# Nanobody replacements at the surface of a Flavobacterium IPExxxVDY family protein

The surface covered by this nanobody, on a Flavobacterium IPExxxVDY family protein, spans a helix, neighbouring strands and a lysine-rich loop. All structures and binding effects described here are computed estimates that experiments would have to confirm.

Target sequence: MAIHKLHLEDFDQVDYNLIAIHTSQEDYKLAFKLNQKLTISLSKNENEIPVKIQEQLTHFSRFTYDDEEKMVAWDLIQNKQKIDLPVENLPTNLFENKNFTRRVSLLSELKKVDFFLKIAHDSQYKIKDIISKINKIDSISAVYEIDANEIKSKNNLIF

Starting nanobody: QVQLQESGGGLVQPGGSLRLSCAASGSISGGNIVGWYRQAPGKQREQVATIKTDGYTNYADSVKGRFTISRDNAKNTVYLQMNSLKPEDTAVYYCNAKRYSPIGGMQESWGQGTQVTVSS

Here is the predicted structure of the unmutated complex.
């Protein structure tokens, strides 16, 4: 009895579903289309996700919606960001770019995903229905579920 | 990598019908968008019809109502039913599969093409 409970409680399990989205849409346009298709109310969350990459603090955008009636929290999370790094030792001229642009991702093992849709709930959610609805948005190239338990850097999804 | 093989092209009179098939050598359930493109002599390749994994379809305006794309996941095959064919539909038709993954991004495969000729 106790061993069985301890074994279950000792497993590191996530309490959310994670959906990967591939799209060329900007975050605010994607959020708008998701709101229409899913009948939700994602809005920009000013508490962006801070991640320290090398010596630089980088922020990833979020759009969130807490559905208190259904006890479901929605989080549309940017996975890709560009940061500008200064180029200190290069000569300057009129046409030079003084910054070096580096592409970074929130979840580096999933670096090609444009956005994640995180859906937190305390019971099983019908993720297949959500994916089917999202898939009907023309500007979305691909949408699929990710097993969040297999992500090494999943701590970057804890806010 | 998925290999694609088209079939079903040929010569047909205006108003006729053809059914193109695209057989895949691997699972196309991992192919997120599968579709048909065409290229007429001297013209750019253009999208004709696409179908996503869950059956969502998109058609070029020039073929709406005349062409129907479908897929049979059990056979790893995508079909293009072409009805009410016009001389302007004459082209080489190519099957295309786009597959998205979280690490590799977009991977694209093309077939070798099949000729469709609509002539009286």
């Amino acid at each position: 009895m106790a061993i069985h409970k301890l074994h279950l409680e000792d497993f590191d399990q996530v309490d959310y579903n994670l959906i990967a989205i591939h799209t060329s849409q900007e975050d605010y346009k994607l959020a708008f289309k998701l709101n229409q298709k899913l009948t939700i109310s994602l809005s920009k969350n000013e508490n962006e996700i801070p991640v320290k990459i090398q010596e630089q603090l980088t922020h990833f955008s979020r759009f969130t919606y807490d559905d208190e009636e259904k006890m479901v929290a929605w989080d549309l999370i940017q996975n890709k960001q560009k940061i500008d790094l200064p180029v200190e030792n290069l000569p300057t001229n009129l046409f030079e770019n003084k910054n070096f642009t580096r592409r970074v991702s929130l979840l580096s093992e999933l670096k090609k995903v444009d956005f994640f849709l995180k859906i937190a709930h305390d019971s099983q959610y019908k993720i297949k229905d959500i994916i089917s609805k999202i898939n009907k948005i023309d500007s979305i190239s691909a949408v699929y579920e990710i097993d969040a338990n297999e992500i090494k850097s999943k701590n970057n999804l804890i806010f | 990598q998925v290999q694609l093989q088209e079939s079903g092209g040929g010569l047909v009179q205006p108003g006729g019908s053809l059914r193109l098939s695209c057989a895949a050598s691997g699972s196309i359930s991992g192919g997120n968008i599968v579709g048909w493109y065409r290229q007429a002599p001297g013209k750019q390749r253009e999208q004709v019809a696409t179908i996503k994994t869950d059956g969502y379809t998109n058609y070029a305006d020039s073929v709406k109502g005349r062409f129907t794309i479908s897929r049979d996941n059990a056979k790893n095959t995508v079909y293009l039913q072409m009805n009410s064919l016009k001389p302007e539909d004459t082209a080489v038709y190519y099957c295309n599969a786009k597959r998205y993954s979280p690490i590799g991004g977009m991977q694209e495969s093309w077939g070798q093409g099949t000729q469709v000729t609509v002539s009286s």

Numbering is sequential along each chain, rather than following an antibody scheme. Each trial makes replacements in the parent, the best design so far, and is compared with it.

Initially, binder N32 and I33 in CDR1 rest on target A142 and S141. In CDR2, K52 hydrogen-bonds to the backbone of target N135, I137 and I140, D54 bonds to S132 and N135, and Y56 meets K136 and D138. In CDR3, Y100 lies against target H22, S141 and A142, while P102 contacts L110, Y144 and I146 and forms backbone hydrogen bonds with K111 and K112.

## Trial 1: T to L at position 53, D to S at 54, P to M at 102

This variant scores far below the parent and yields no reliable complex. Binder T53 only grazes target N135, but the other replacements remove a hydrogen-bonding carboxylate and a rigid ring set among hydrophobic residues. Either loss could matter.

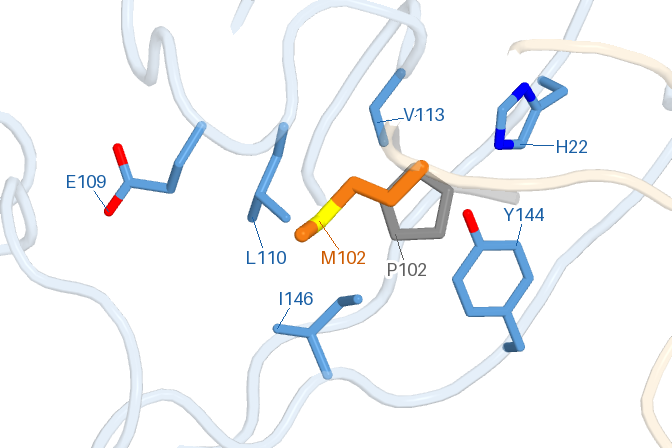
P to M at 102, overlaid on the parent's pose near target L110, Y144 and I146, with the old side chain gray, the new orange and target residues blue. The close-ups each come from a single predicted structure, whose polar contacts are dashed; the text goes by what most predictions agree on, which may be fewer bonds.

## Trial 2: I to V at position 103, G to E at 104

The pair is predicted to strengthen binding and is carried forward. Before and after, these CDR3 positions only brush the target's lysine-rich loop. Glutamate may complement the positive charge of target K112, although no salt bridge appears and the replacements are not tested separately.

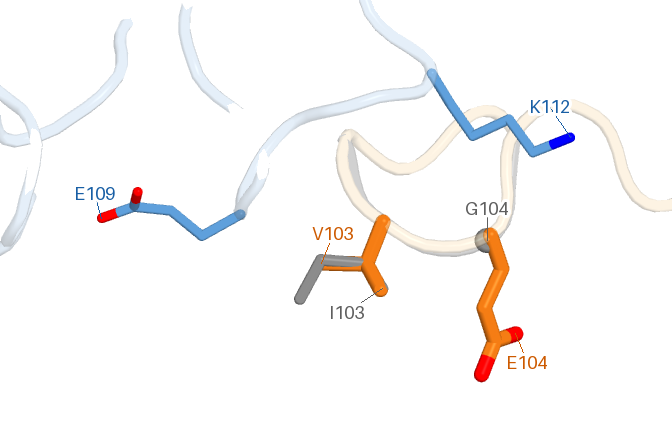
I to V at 103 and G to E at 104 beside target E109 and K112.

## Trial 3: G to I at position 31, Y to W at 56, S to T at 101

Expected to be a stronger binder, this variant becomes the parent. Like tyrosine, binder W56 lies against target K136 and hydrogen-bonds to its backbone and to D138. CDR1 position 31 still has no persistent contact, and CDR3 position 101 stays at the fringe. These unchanged contacts leave the gain unexplained.

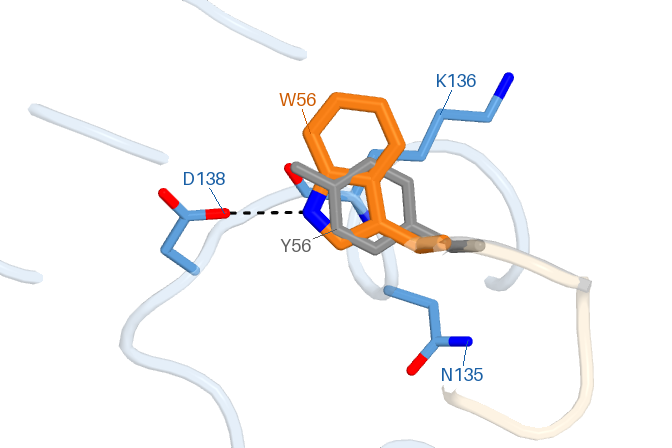
Y to W at 56 near target N135, K136 and D138.

## Trial 4: W to Y at position 56, N to T at 58

The combination is predicted to be neutral, so the parent stays. In CDR2, both positions lose hydrogen bonds to target D138, though Y56 rests against it and keeps the bond to the K136 backbone. The D138 bonds therefore seem dispensable, or offset by packing.

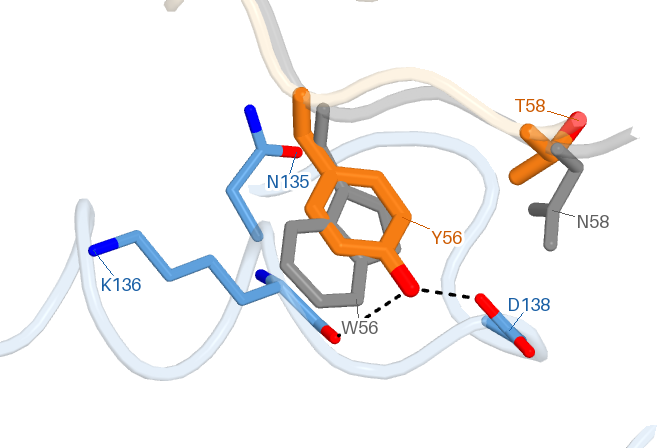
W to Y at 56 and N to T at 58 near target K136 and D138.

## Trial 5: W to Y at position 56, N to T at 58, M to K at 106

This set scores level with the parent and is not kept. The CDR2 contacts shift as in trial 4. Neither methionine nor lysine at CDR3 position 106 holds a contact, which may explain why the added charge is tolerated.

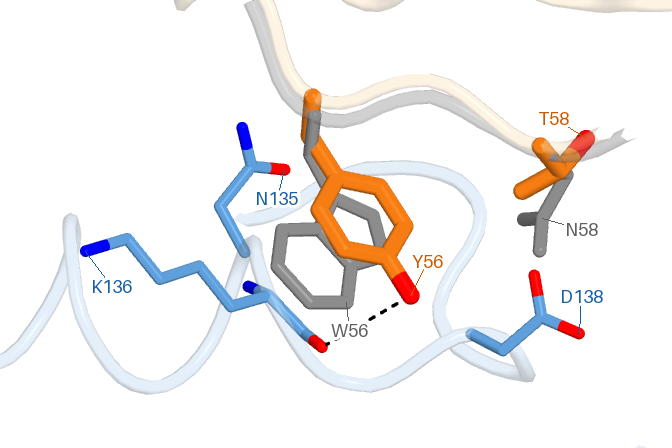
W to Y at 56 and N to T at 58 beside target N135, K136 and D138.

## Trial 6: Y to W at position 100, V to N at 103, G to S at 105

By the model, this variant is much less likely to bind, and no dependable pose emerges. The parent's Y100 fits against target H22 and A142 and hydrogen-bonds to S141. Tryptophan is bulkier and lacks the hydroxyl, though the two peripheral CDR3 replacements may also contribute.

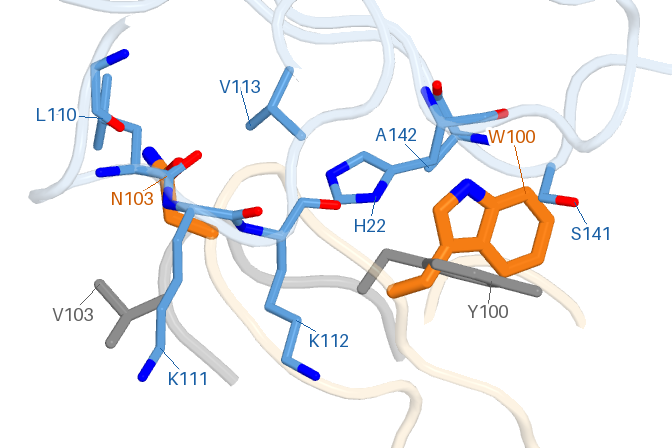
Y to W at 100 and V to N at 103, overlaid on the parent's pose near target H22, K112, S141 and A142.

## Trial 7: W to Y at position 56, M to K at 106

Predicted binding is essentially unchanged, and the parent remains. Binder Y56 rests on target K136 and D138 without either of tryptophan's hydrogen bonds, and K106 makes no lasting contact. Aromatic packing may be sufficient at 56, so tryptophan cannot be credited with the gain in trial 3.

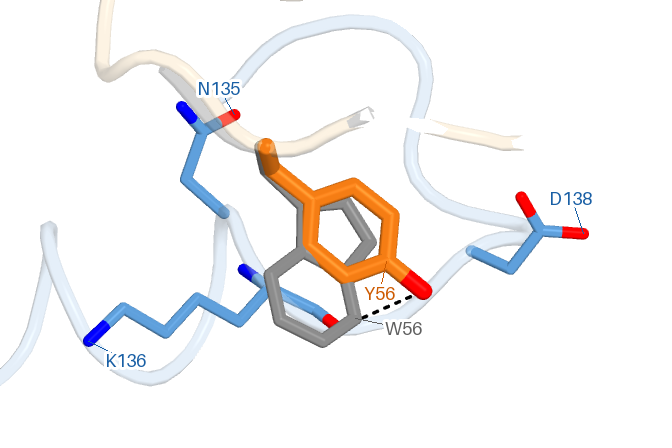
W to Y at 56 against target K136 and D138.

## Trial 8: I to W at position 33, W to Y at 56, M to F at 106

These replacements are predicted to be strongly deleterious. Binder W33 extends beyond target S141 to A142, V143 and Y144 and bonds to N135. F106 newly reaches H22, K112 and Y144, while Y56 retains only its packing against K136. The pose changes, however, suggesting that the added rings displace the original fit.

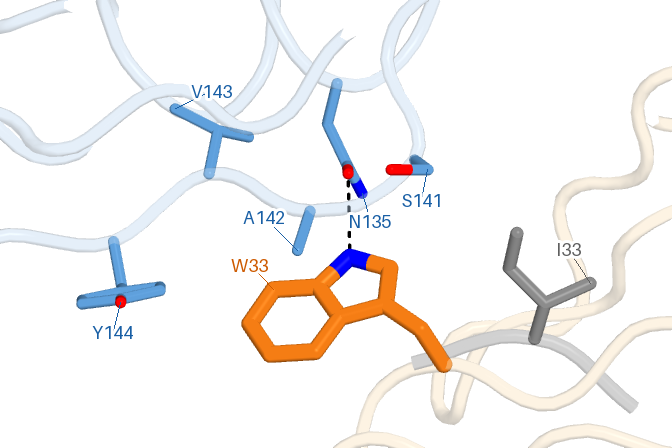
I to W at 33 near target N135 and S141 through Y144.

## Trial 9: D to N at position 54, P to L at 102

A much weaker binder is expected, and the model finds no convincing pose. Asparagine removes the charge at 54, where aspartate bonds to target N135. Leucine remains hydrophobic but lacks proline's backbone constraint, which may position CDR3 against target K111 and K112.

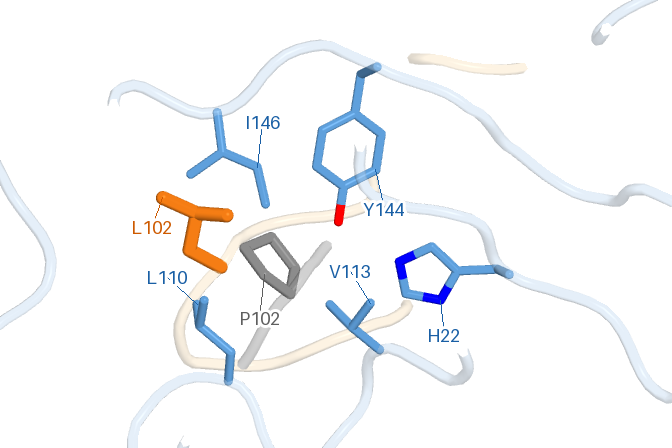
P to L at 102, overlaid on the parent's pose near target L110, Y144 and I146.

## Trial 10: D to H at position 54, P to L at 102, E to Q at 104

The variant falls far below the parent in score. Binder H54 still bonds to target N135, and Q104 still skims K112. L102 keeps proline's hydrophobic partners but trades the backbone bonds to K111 and K112 for one to Y144. That trade, or the removal of two negative charges, may be responsible.

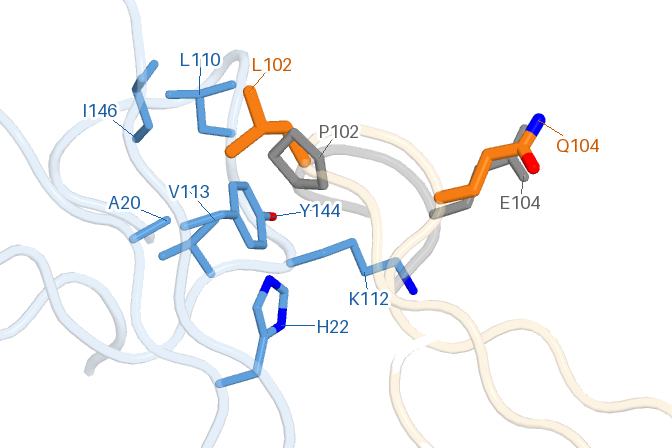
P to L at 102 and E to Q at 104 near target L110, K112, Y144 and I146.

## Trial 11: D to V at position 54, P to S at 102

Together these are predicted to weaken binding greatly. Binder V54 touches target N135 but loses the hydrogen bond. S102 preserves the backbone bonds and adds one to Y144, yet no longer packs against Y144 or I146. Backbone bonding alone thus appears insufficient.

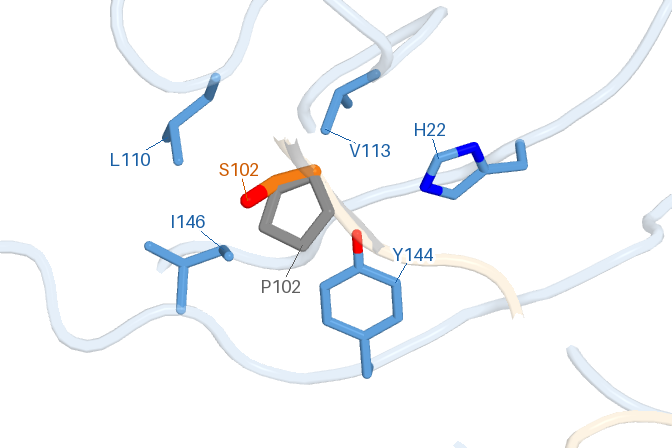
P to S at 102 near target L110, Y144 and I146.

## Trial 12: N to D at position 32, Y to W at 100, G to E at 105

The model makes binding far less likely and settles on no reliable complex. Binder D32 introduces charge where asparagine meets nonpolar target A142, and E105 replaces a flexible glycine near K112. Tryptophan at 100 is shared with trial 6, which implicates it without isolating it.

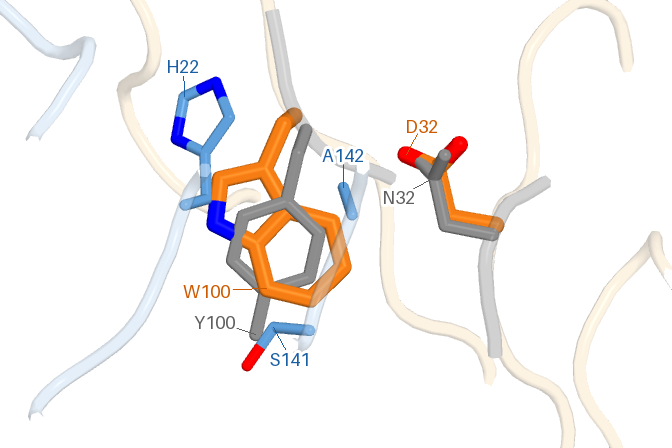
Y to W at 100 and N to D at 32, overlaid on the parent's pose near target H22, S141 and A142.

## Trial 13: I to K at position 33, D to Y at 54, G to V at 105

The predicted effect is severely deleterious. Binder K33 loses isoleucine's contact with target S141, and Y54 lies against I131 and N135 without aspartate's hydrogen bond. V105 remains peripheral. Binder T53 gains a backbone bond to N135, but Y100 loses its bond to S141, suggesting that the disturbance spreads.

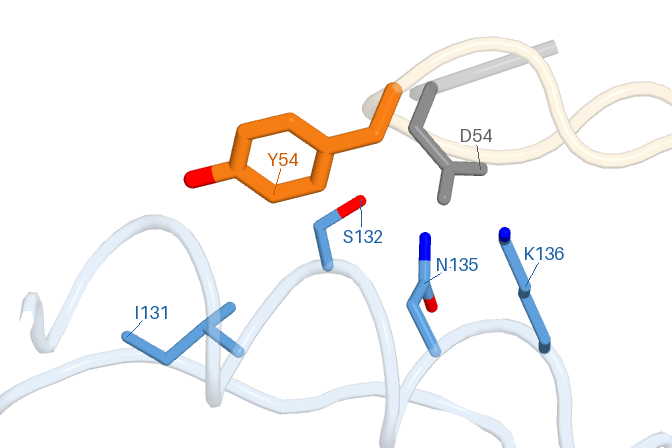
D to Y at 54 near target I131, S132 and N135.

## Trial 14: Y to S at position 100, P to M at 102

This pair is expected to give a far weaker binder. S100 still bonds to target S141 but gives up packing against S141 and A142. M102 loses target I146 and the backbone bonds to K111 and K112, gaining one to Y144. Binder N32, D54 and W56 also shed contacts while N58 gains one, so these CDR3 rings may steady the wider interface.

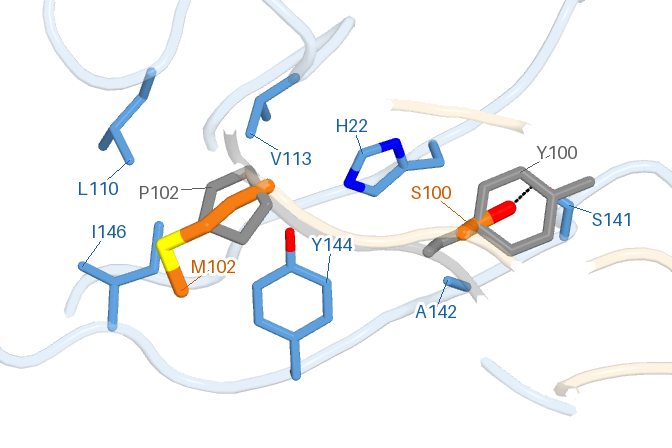
Y to S at 100 and P to M at 102 near target H22, A142, Y144 and I146.

## Trial 15: I to P at position 33, K to V at 52, T to S at 101

Binding is predicted to weaken sharply. Binder P33 and V52 both lose steady contact with the target, S101 stays marginal, and N32, D54 and W56 each lose an interaction. Valine lacks lysine's reach and amino group, so it cannot replace the bonds to the target's backbone carbonyls.

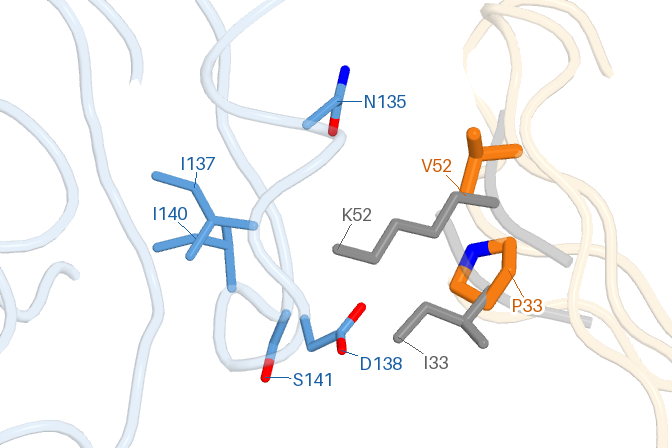
K to V at 52 and I to P at 33 near target N135, I137, I140 and S141.

## Trial 16: I to T at position 33, Y to T at 100

The variant scores far below the parent. Both threonines lose target S141, although T100 still meets H22 and A142. Binder N32 exchanges A142 packing for a bond to the S141 backbone, and K52 loses its bonds to I137 and I140. The smaller side chains probably leave this patch underfilled.

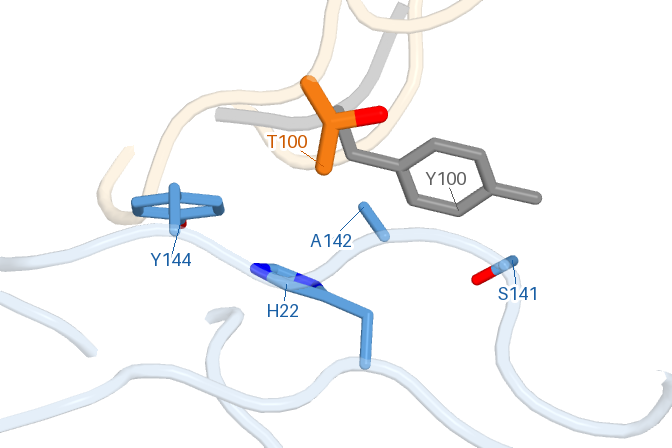
Y to T at 100 near target H22, S141 and A142.

## The final design and what the target wants

The best design comes from trial 3 and scores far above the start, with a confidently modelled interface. It carries G to I at 31, Y to W at 56, S to T at 101, I to V at 103 and G to E at 104.

Final nanobody: QVQLQESGGGLVQPGGSLRLSCAASGSISGINIVGWYRQAPGKQREQVATIKTDGWTNYADSVKGRFTISRDNAKNTVYLQMNSLKPEDTAVYYCNAKRYTPVEGMQESWGQGTQVTVSS

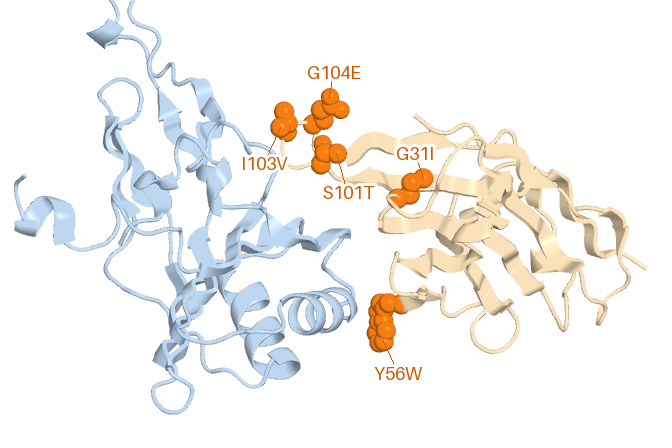
The final complex, with the target pale blue, the binder pale orange and side chains that differ from the start as orange spheres.

Since every trial combines replacements, preferences at single positions are inferences. The predictions favor binder K52 reaching the target backbone, D54 bonding to target N135, and a medium-sized hydrophobic residue such as I33 against target S141. In CDR3 they favor tyrosine at 100 against target H22, S141 and A142, and proline at 102, which combines hydrophobic packing with backbone pairing.

Binder position 56 accepts either tyrosine or tryptophan against target K136, 58 tolerates threonine, and 106 tolerates lysine. The predicted gains come from sets that alter the periphery and preserve the central contacts. The predictions argue against replacing K52, D54, Y100 or P102, and against adding bulk that gains contacts at the cost of the pose.